The target is a carrier domain-containing protein from Pseudomonadota.

Target sequence: MKTETMLIQILESVIGVKKVTGDTRFLDIGGNSLNLVEVLKQIKAKTGVAPSPRLFFDKTRSTVAALSAEIDTLREMSSAAAPVAG

Starting nanobody, numbered sequentially rather than by an antibody scheme: QVQLQESGGGLVQSGGSLRLSCAASRNISSLVIMGWYRQAPGNQRELVASIFDESITFYVDSVKGRFTISRDIAENTVYLQMNSLNPEDTAVYYCKGIEWRLGNLYEYWGKGTQVTVSS

A model of the two together, with the target as the first chain:
């Protein structure tokens, strides 16, 4: 599943909206400090990473496309990182 | 670990005001989201208000215009100013904190403070 499609599904489920696209910003669809917690938890559960909460309130970096790109960057960094320490 | 301690609850008449405080046991710059929840007898614990950082707030409809959440990071404290209280606001009020640290979320709850609003 593409990261953008996954993020759209999470946002629609948690916030209770439809017609989320890559250009949609978190705050413009009813994103807030409460539902952000659940959104971040679901992203972490599905991808193993989570972007900074501050990005979700950024005027230019809080679009679905921008957040999805950040998730992809974090996943690539995570998969290339040193072995898990005990 | 962060310990959260609520204070400021008590008995107040309808129409009155109370200010709740939630003090953290250490510097809370990593607690990016703080909130107040309440639980009346026989009900589920419900959100009242939340704040991201120091300025981005959210309130449930039943308290909008009456309650104000604020945060003082320097004092490691979150406040809930409750005005125009009515008996339906009677509940145990809980502070919640969400810490973002090294890509992980950690949740902390206080032990609660009782608010009782008499008619």
């Amino acid at each position: 599943m593409k990261t953008e499609t996954m993020l759209i599904q999470i946002l629609e489920s948690v916030i209770g909206v439809k017609k989320v696209t890559g250009d949609t910003r978190f705050l413009d669809i009813g994103g807030n400090s409460l539902n952000l917690v659940e959104v971040l938890k679901q992203i972490k559960a599905k991808t193993g990473v989570a972007p900074s909460p501050r990005l979700f309130f950024d005027k230019t970096r809080s679009t679905v496309a921008a957040l999805s790109a950040e998730i992809d960057t974090l996943r690539e960094m995570s998969s290339a990182a040193a072995p898990v320490a005990g | 670990q962060v310990q959260l301690q609520e204070s400021g609850g008590g008995l107040v008449q309808s129409g009155g005001s109370l200010r709740l405080s939630c003090a953290a046991s250490r510097n809370i710059s990593s607690l990016v989201i703080m909130g107040w929840y309440r639980q009346a007898p026989g009900n589920q614990r419900e959100l009242v208000a939340s704040i991201f950082d120091e300025s981005i707030t959210f309130y449930v409809d039943s308290v909008k215009g009456r309650f104000t959440i604020s945060r003082d990071i320097a004092e490691n404290t979150v406040y809930l100013q409750m005005n125009s209280l009515n008996p339906e606001d009677t509940a145990v009020y809980y502070c919640k904190g969400i810490e973002w640290r090294l890509g992980n979320l950690y949740e902390y709850w206080g032990k609660g403070t009782q608010v009782t609003v008499s008619s």

All structures here are computed, and every call of stronger or weaker binding is a prediction drawn from a modeled interface, not a measurement.

## Positions 52 and 105

Q: What happens with leucine in place of the binder's Phe52 and arginine in place of Leu105? Phe52, in CDR2, rests on target Pro53, Arg54 and Phe57, while Leu105, in CDR3, meets target Leu40.

A: The variant is expected to be a weaker binder, so the starting design remains the parent sequence, the best so far. No reliable binding pose emerges, and the pair alone cannot show which substitution is responsible.

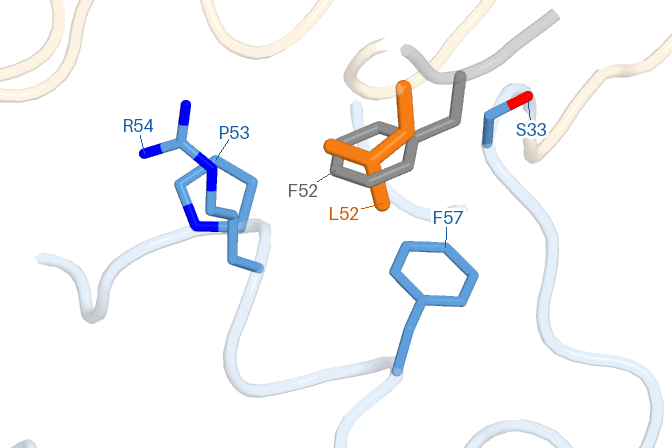
Leucine (new side chain, orange) in place of Phe52 (old, gray), with target Ser33, Pro53, Arg54 and Phe57 in blue. Here and below, any dashes link polar atoms that lie close in one sampled model; the text counts only contacts that most of the models share.

## Positions 56 and 58

Q: In the binder's CDR2, Ile56 touches target Phe57, and Phe58 lies against target Asn32 and Leu34. What about valine in place of Ile56 and isoleucine in place of Phe58?

A: Predicted binding is about the same, and the parent sequence stays. Val56 still reaches target Phe57, Ile58 keeps only target Asn32, and binder Ile33 loses target Val37. The interface seems to tolerate this pair of smaller hydrophobic residues.

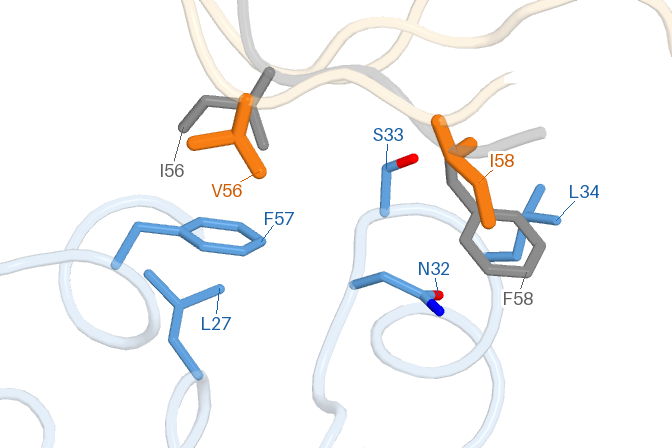
Valine in place of Ile56 and isoleucine in place of Phe58, with target Asn32, Leu34 and Phe57.

## Lysine at 50

Q: How does lysine in place of Ser50 fare? This CDR2 serine forms a hydrogen bond with target Ser33.

A: A much weaker binder is expected, and serine is kept. The complex cannot be modeled with confidence. A long, charged side chain probably does not fit where a small hydroxyl meets the target.

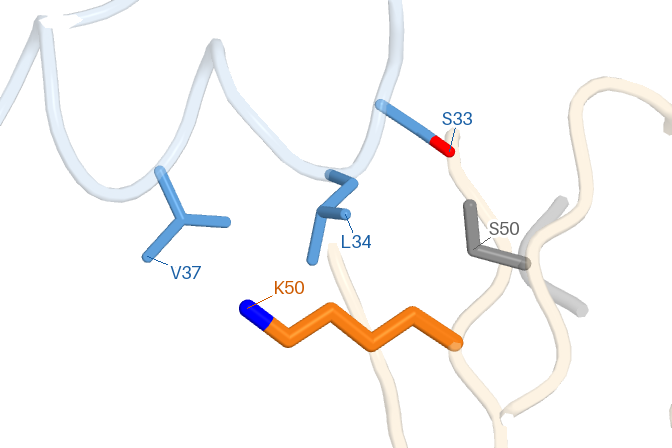
Lysine in place of Ser50, with target Ser33, Leu34 and Val37.

## Arginine at 105

Q: What does arginine in place of Leu105 do alone, at the point where CDR3 leans on target Leu40?

A: This variant is expected to be a far weaker binder, so leucine stays. There is no dependable pose to inspect, but putting a charge against a hydrophobic helix residue is a plausible cause.

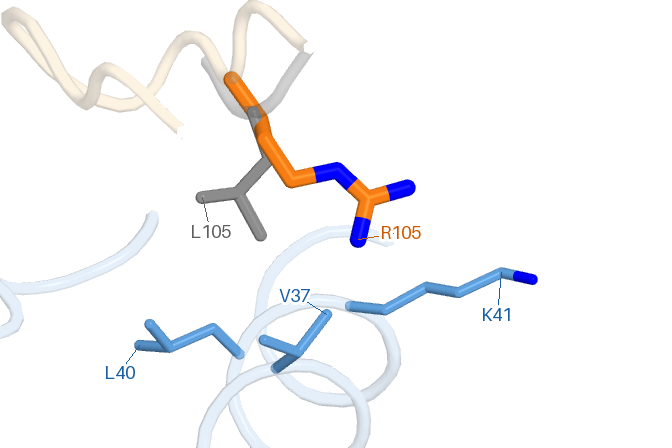
Arginine in place of Leu105, with target Val37, Leu40 and Lys41.

## Tyrosine at 58

Q: Does tyrosine in place of Phe58 matter? It adds a hydroxyl to the binder ring that covers target Asn32 and Leu34.

A: Binding is expected to be essentially unchanged, and the parent sequence keeps phenylalanine. Tyrosine touches the same two residues, and its hydroxyl apparently finds no partner on the target.

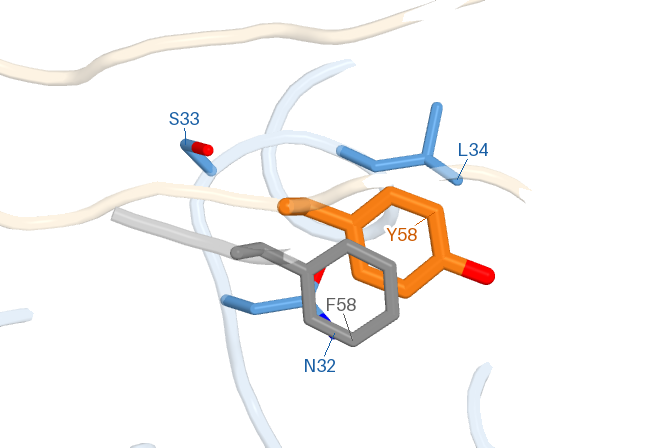
Tyrosine in place of Phe58, with target Asn32, Ser33 and Leu34.

## Positions 52 and 56

Q: Binder Phe52 contacts target Pro53, Arg54 and Phe57, and binder Ile56 also meets that Phe57. What follows from leucine in place of Phe52 and phenylalanine in place of Ile56?

A: The result is expected to be a much stronger binder and becomes the parent sequence. Leu52 holds target Pro53 and Phe57, while Phe56 brings its ring against Phe57. In CDR1, Val32 now reaches target Arg54, and Ile33 reaches target Pro53. Moving the aromatic bulk may let CDR1 settle closer, though neither substitution can be credited alone.

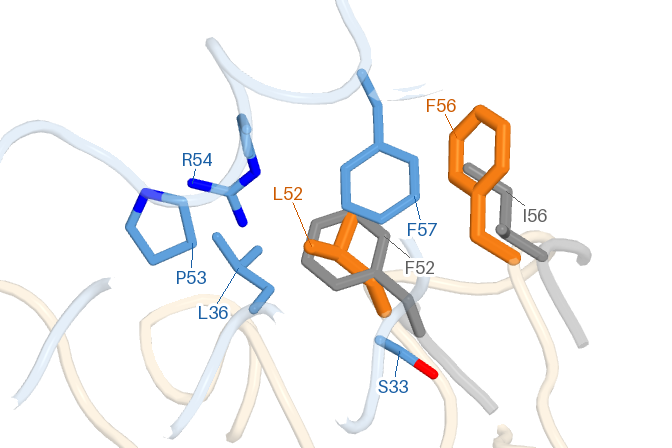
Leucine in place of Phe52 and phenylalanine in place of Ile56, with target Pro53, Arg54 and Phe57.

## Arginine at 98

Q: Ile98, in CDR3, sits against target Val37. What is the effect of arginine in place of Ile98?

A: It is expected to make a weaker binder and is dropped. Arginine still touches Val37, but binder Ile33 loses target Pro53, and binder Trp100 and Gly103 lose hydrogen bonds to the backbone of target Ala50. Accommodating a long, charged residue may shift the rest of the loop.

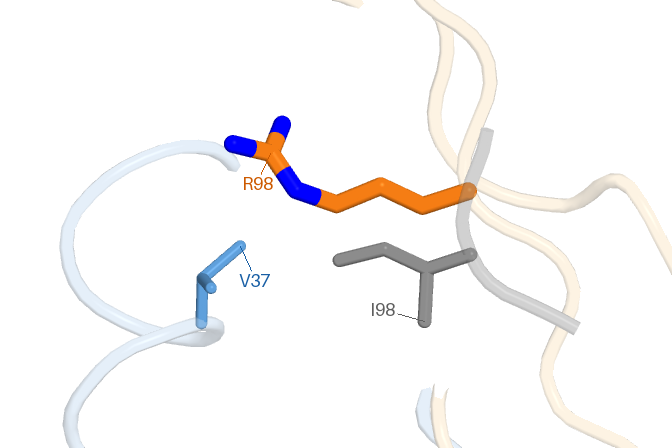
Arginine in place of Ile98, with target Val37.

## Asparagine at 58

Q: What about asparagine in place of Phe58, which gives the binder a small amide where a ring meets target Asn32 and Leu34?

A: A stronger binder is expected, and Asn58 joins the parent sequence. It keeps both contacts and adds hydrogen bonds to the side chain and backbone of target Ser33. Binder Ser50 also nestles against Ser33, exchanging its earlier hydrogen bond for ones involving each partner's backbone. A short amide seems well matched to this loop's polar groups.

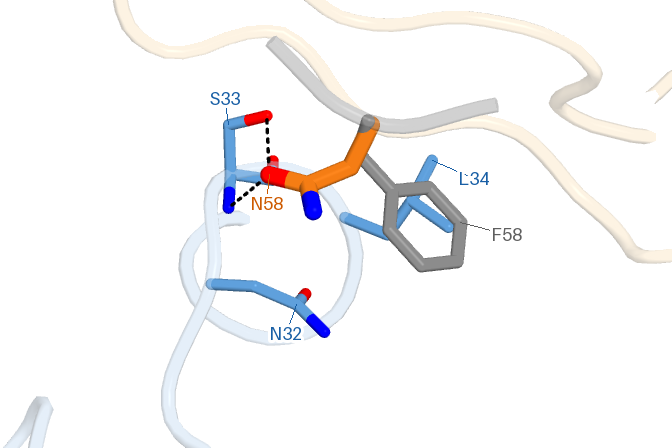
Asparagine in place of Phe58, with target Asn32, Ser33 and Leu34.

## Positions 102 and 103

Q: In CDR3, Leu102 grazes target Leu74, and Gly103 forms a backbone-to-backbone hydrogen bond with target Ala50. How do valine in place of Leu102 and serine in place of Gly103 fare?

A: Together they are expected to give a much weaker binder, and neither is kept. Val102 has no consistent target contact, while Ser103 retains the bond and touches target Val49. Binder Asn58 loses the bond from its backbone to target Ser33. The loop may need glycine's flexibility, but the two effects cannot be separated.

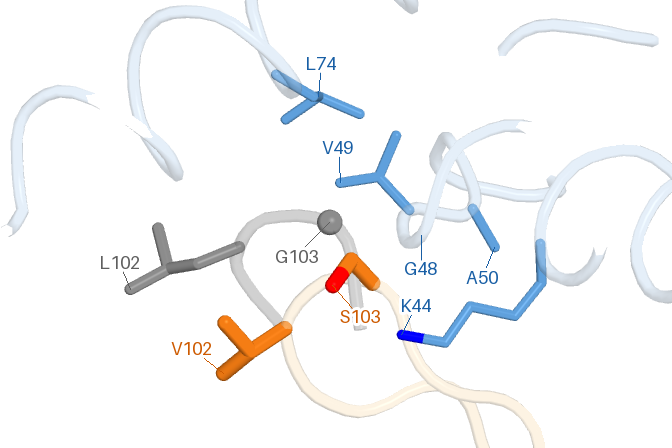
Valine in place of Leu102 and serine in place of Gly103, with target Val49, Ala50 and Leu74.

## Tyrosine at 53

Q: Asp53, in CDR2, forms a salt bridge with target Arg54. What happens with tyrosine in place of Asp53?

A: The variant is expected to be a far weaker binder, so aspartate stays. Tyrosine lies against Arg54 but cannot pair with its charge. Binder Val32 loses target Arg54, and Leu52 loses target Pro53. New contacts with target Ser33, Val37 and Ala50 apparently fail to make up for the salt bridge.

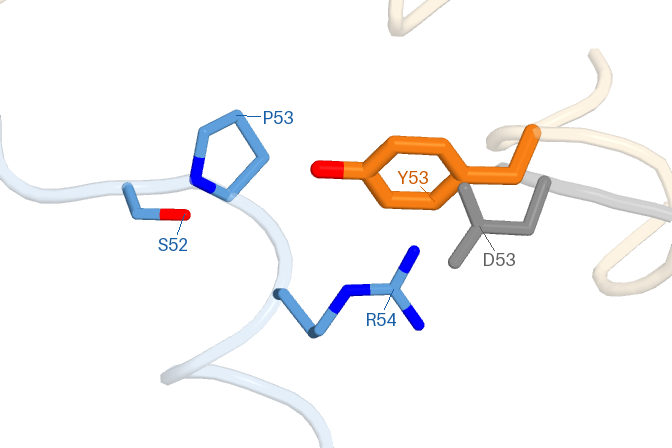
Tyrosine in place of Asp53, with target Ser52, Pro53 and Arg54.

## Glutamine at 58

Q: Binder Asn58 touches target Asn32 and Leu34 and hydrogen bonds with Ser33 between them. What does glutamine in place of Asn58, one carbon longer, do?

A: Much weaker binding is predicted, and asparagine remains. Gln58 keeps the packing and the bond from its own backbone, but the side-chain bonds to Ser33 disappear. The longer amide probably overshoots its partners.

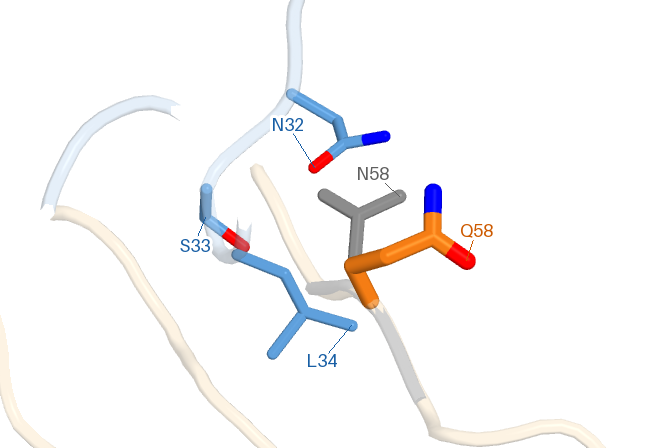
Glutamine in place of Asn58, with target Asn32, Ser33 and Leu34.

## Valine at 51

Q: Ile51, in CDR2, only brushes target Ser33. What comes of valine in place of Ile51?

A: This variant is expected to be a stronger binder and takes over as the parent sequence. Valine makes the same faint contact, so the contacts do not explain the gain.

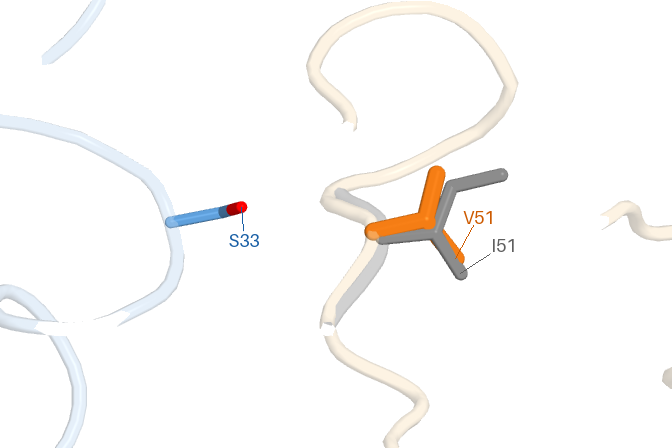
Valine in place of Ile51, with target Ser33.

## Positions 57 and 107

Q: What about tyrosine in place of Thr57 and aspartate in place of Glu107? Thr57, in CDR2, skims target Ser33. Glu107, in CDR3, pairs with target Lys41 in the starting design but has no stable contact in the parent sequence.

A: The pair is expected to yield a stronger binder, and both carry forward. Tyr57 still hardly meets Ser33, Asp107 finds no lasting target partner, and binder Asn58 loses the bond from its backbone to Ser33. These contacts leave the improvement unexplained, and either substitution could be behind it.

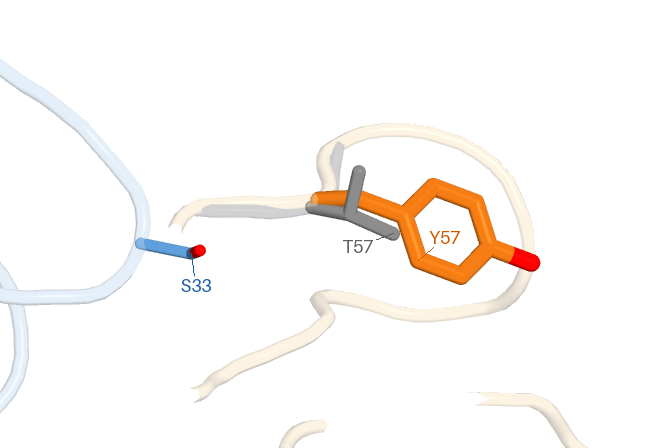
Tyrosine in place of Thr57, with target Ser33.

## Glycines at 52 and 56

Q: Binder Leu52 now contacts target Pro53, Arg54 and Phe57, while binder Phe56 meets Phe57 and bonds through its backbone to target Ser33. What happens with glycine in place of both Leu52 and Phe56?

A: A much weaker binder is expected, so the parent sequence stands. Gly52 only grazes target Ser33 and Phe57, and Gly56 makes backbone bonds with Ser33 but loses Phe57. Hydrogen bonds around Ser33 seem unable to replace the missing hydrophobic packing.

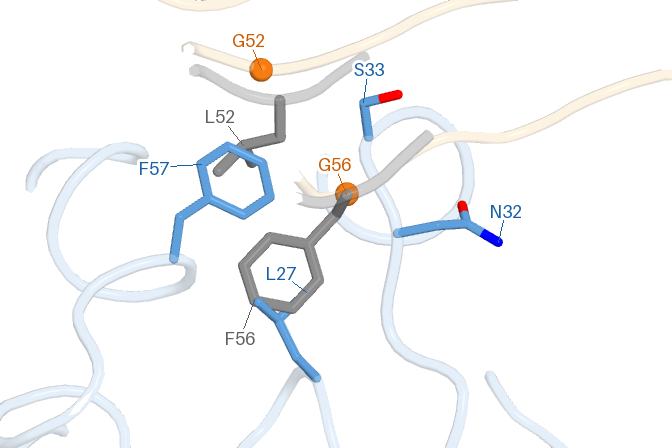
Glycine in place of Leu52 and Phe56, with the old binder laid onto the new pose and target Leu27, Asn32, Ser33 and Phe57 drawn.

## Threonine at 50

Q: Binder Ser50 fits against target Ser33 and Leu34, bonding with Ser33 through each partner's backbone. How does threonine in place of Ser50 compare?

A: It is expected to give a weaker binder and is set aside. Thr50 touches both residues, but a side-chain hydrogen bond replaces the backbone ones, and binder Leu52 loses target Arg54. The extra methyl likely crowds a tight site, in keeping with the lysine result.

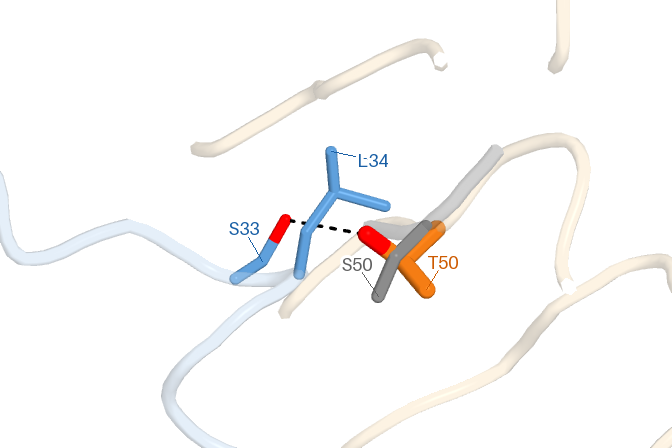
Threonine in place of Ser50, with target Ser33 and Leu34.

## Glutamine at 58 in a new background

Q: With Val51, Tyr57 and Asp107 in the binder, what does glutamine in place of Asn58 do? The asparagine still touches target Asn32 and Leu34 and bonds with target Ser33.

A: Once again the variant is expected to be a far weaker binder and is not kept. Gln58 preserves the packing but bonds to Ser33 only through its backbone, which again suggests that side-chain length matters.

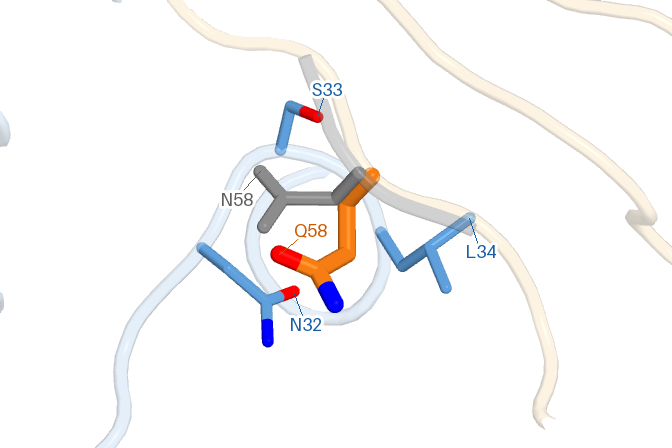
Glutamine in place of Asn58, alongside target Asn32, Ser33 and Leu34.

## Phenylalanine at 58

Q: What about phenylalanine in place of Asn58? This restores the binder's original ring where the amide meets target Asn32, Ser33 and Leu34.

A: The reversal is expected to produce a much weaker binder, so Asn58 stays. The ring covers Asn32 and Leu34 without bonding to Ser33, and binder Ser50 reverts to its earlier hydrogen bond. Asn58 thus appears to support the way Ser50 engages this loop.

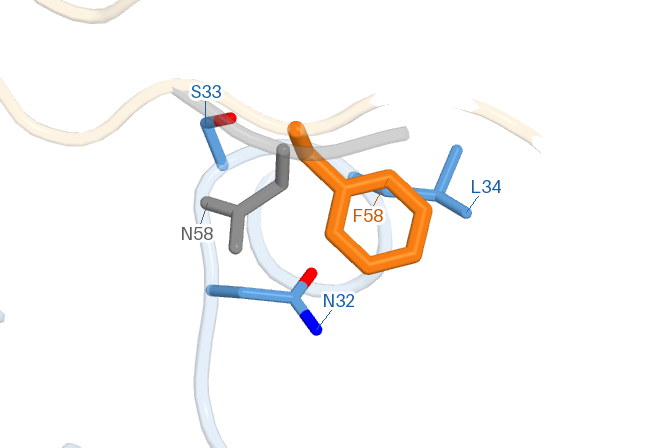
Phenylalanine in place of Asn58, with target Asn32, Ser33 and Leu34.

## Positions 100 and 103

Q: In CDR3, Trp100 lies across target Pro51, Ser52 and Pro53 and bonds to the target backbone at Ala50 and Pro51. Binder Gly103 pairs backbones with Ala50. How do methionine in place of Trp100 and isoleucine in place of Gly103 fare?

A: Predicted binding is far weaker, and both are dropped. Met100 keeps only target Ser52 and Pro53, with no hydrogen bonds. Ile103 retains the backbone bond and reaches target Leu74. Losing tryptophan's broad ring and NH donor may be costly, as may losing glycine.

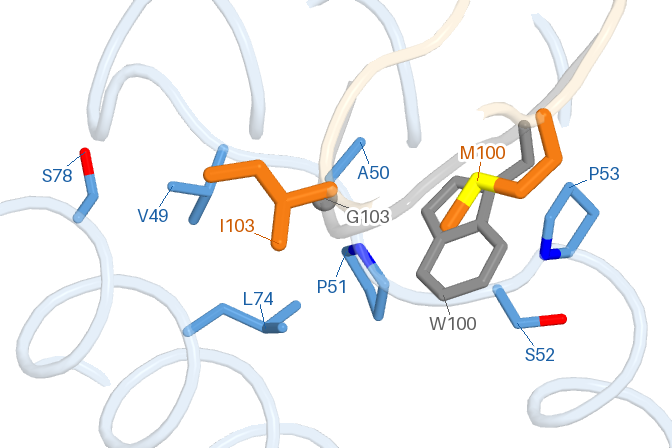
Methionine in place of Trp100 and isoleucine in place of Gly103, with target Ala50, Pro51, Ser52, Pro53 and Leu74.

## Positions 51 and 100

Q: What follows from histidine in place of Val51 and leucine in place of Trp100? Binder Val51 scarcely meets target Ser33, while Trp100 engages the target from Ala50 to Pro53.

A: This variant is expected to be a much weaker binder, leaving the parent sequence unchanged. No trustworthy pose is found. The missing tryptophan is a plausible cause, although histidine could also disturb CDR2.

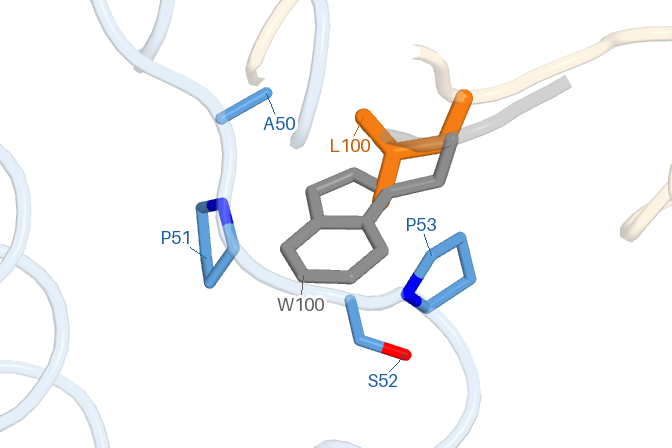
Leucine in place of Trp100, with target Ala50, Pro51, Ser52 and Pro53.

## What the predictions favor

The best design overall: QVQLQESGGGLVQSGGSLRLSCAASRNISSLVIMGWYRQAPGNQRELVASVLDESFYNYVDSVKGRFTISRDIAENTVYLQMNSLNPEDTAVYYCKGIEWRLGNLYDYWGKGTQVTVSS

It differs from the start by carrying Val51, Leu52, Phe56, Tyr57, Asn58 and Asp107. It is expected to be a much stronger binder, and its interface is modeled with confidence.

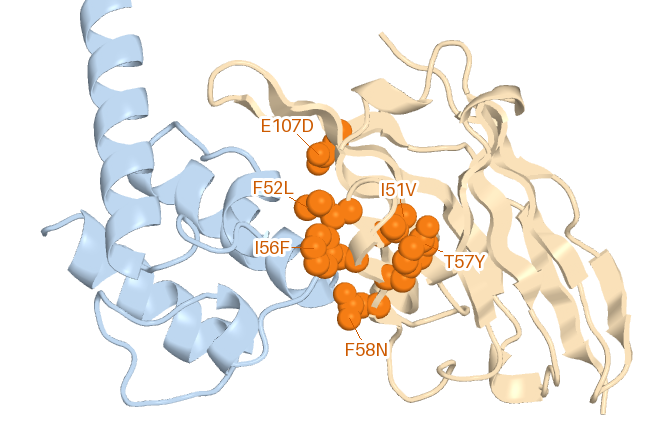
The final complex, with the target pale blue, the binder pale orange and the side chains that differ from the start as orange spheres.

In CDR2, the predictions favor small polar residues facing the target's Ser33 loop, specifically Ser50 and Asn58. Around target Pro53 and Phe57 they favor hydrophobic packing from the binder's Leu52 and Phe56 together, with an acidic Asp53 to pair with target Arg54. Binder Val51 and the Tyr57 and Asp107 pair are also favored, for reasons the contacts do not reveal.

In CDR3, they favor hydrophobic Ile98 and Leu105 against target Val37 and Leu40. They also favor keeping aromatic Trp100 and flexible Gly103, which bond to the target backbone around Ala50, though neither is tested alone. Binder Asn104 bonds to target Lys44, and framework Leu47 rests on target Leu34 and Val37, but neither is varied.

For predicted binding, the binder substitutions to avoid are arginine at 98 or 105, added bulk at 50, glutamine or a return to phenylalanine at 58, loss of the negative charge at 53, and removal of both side chains at 52 and 56.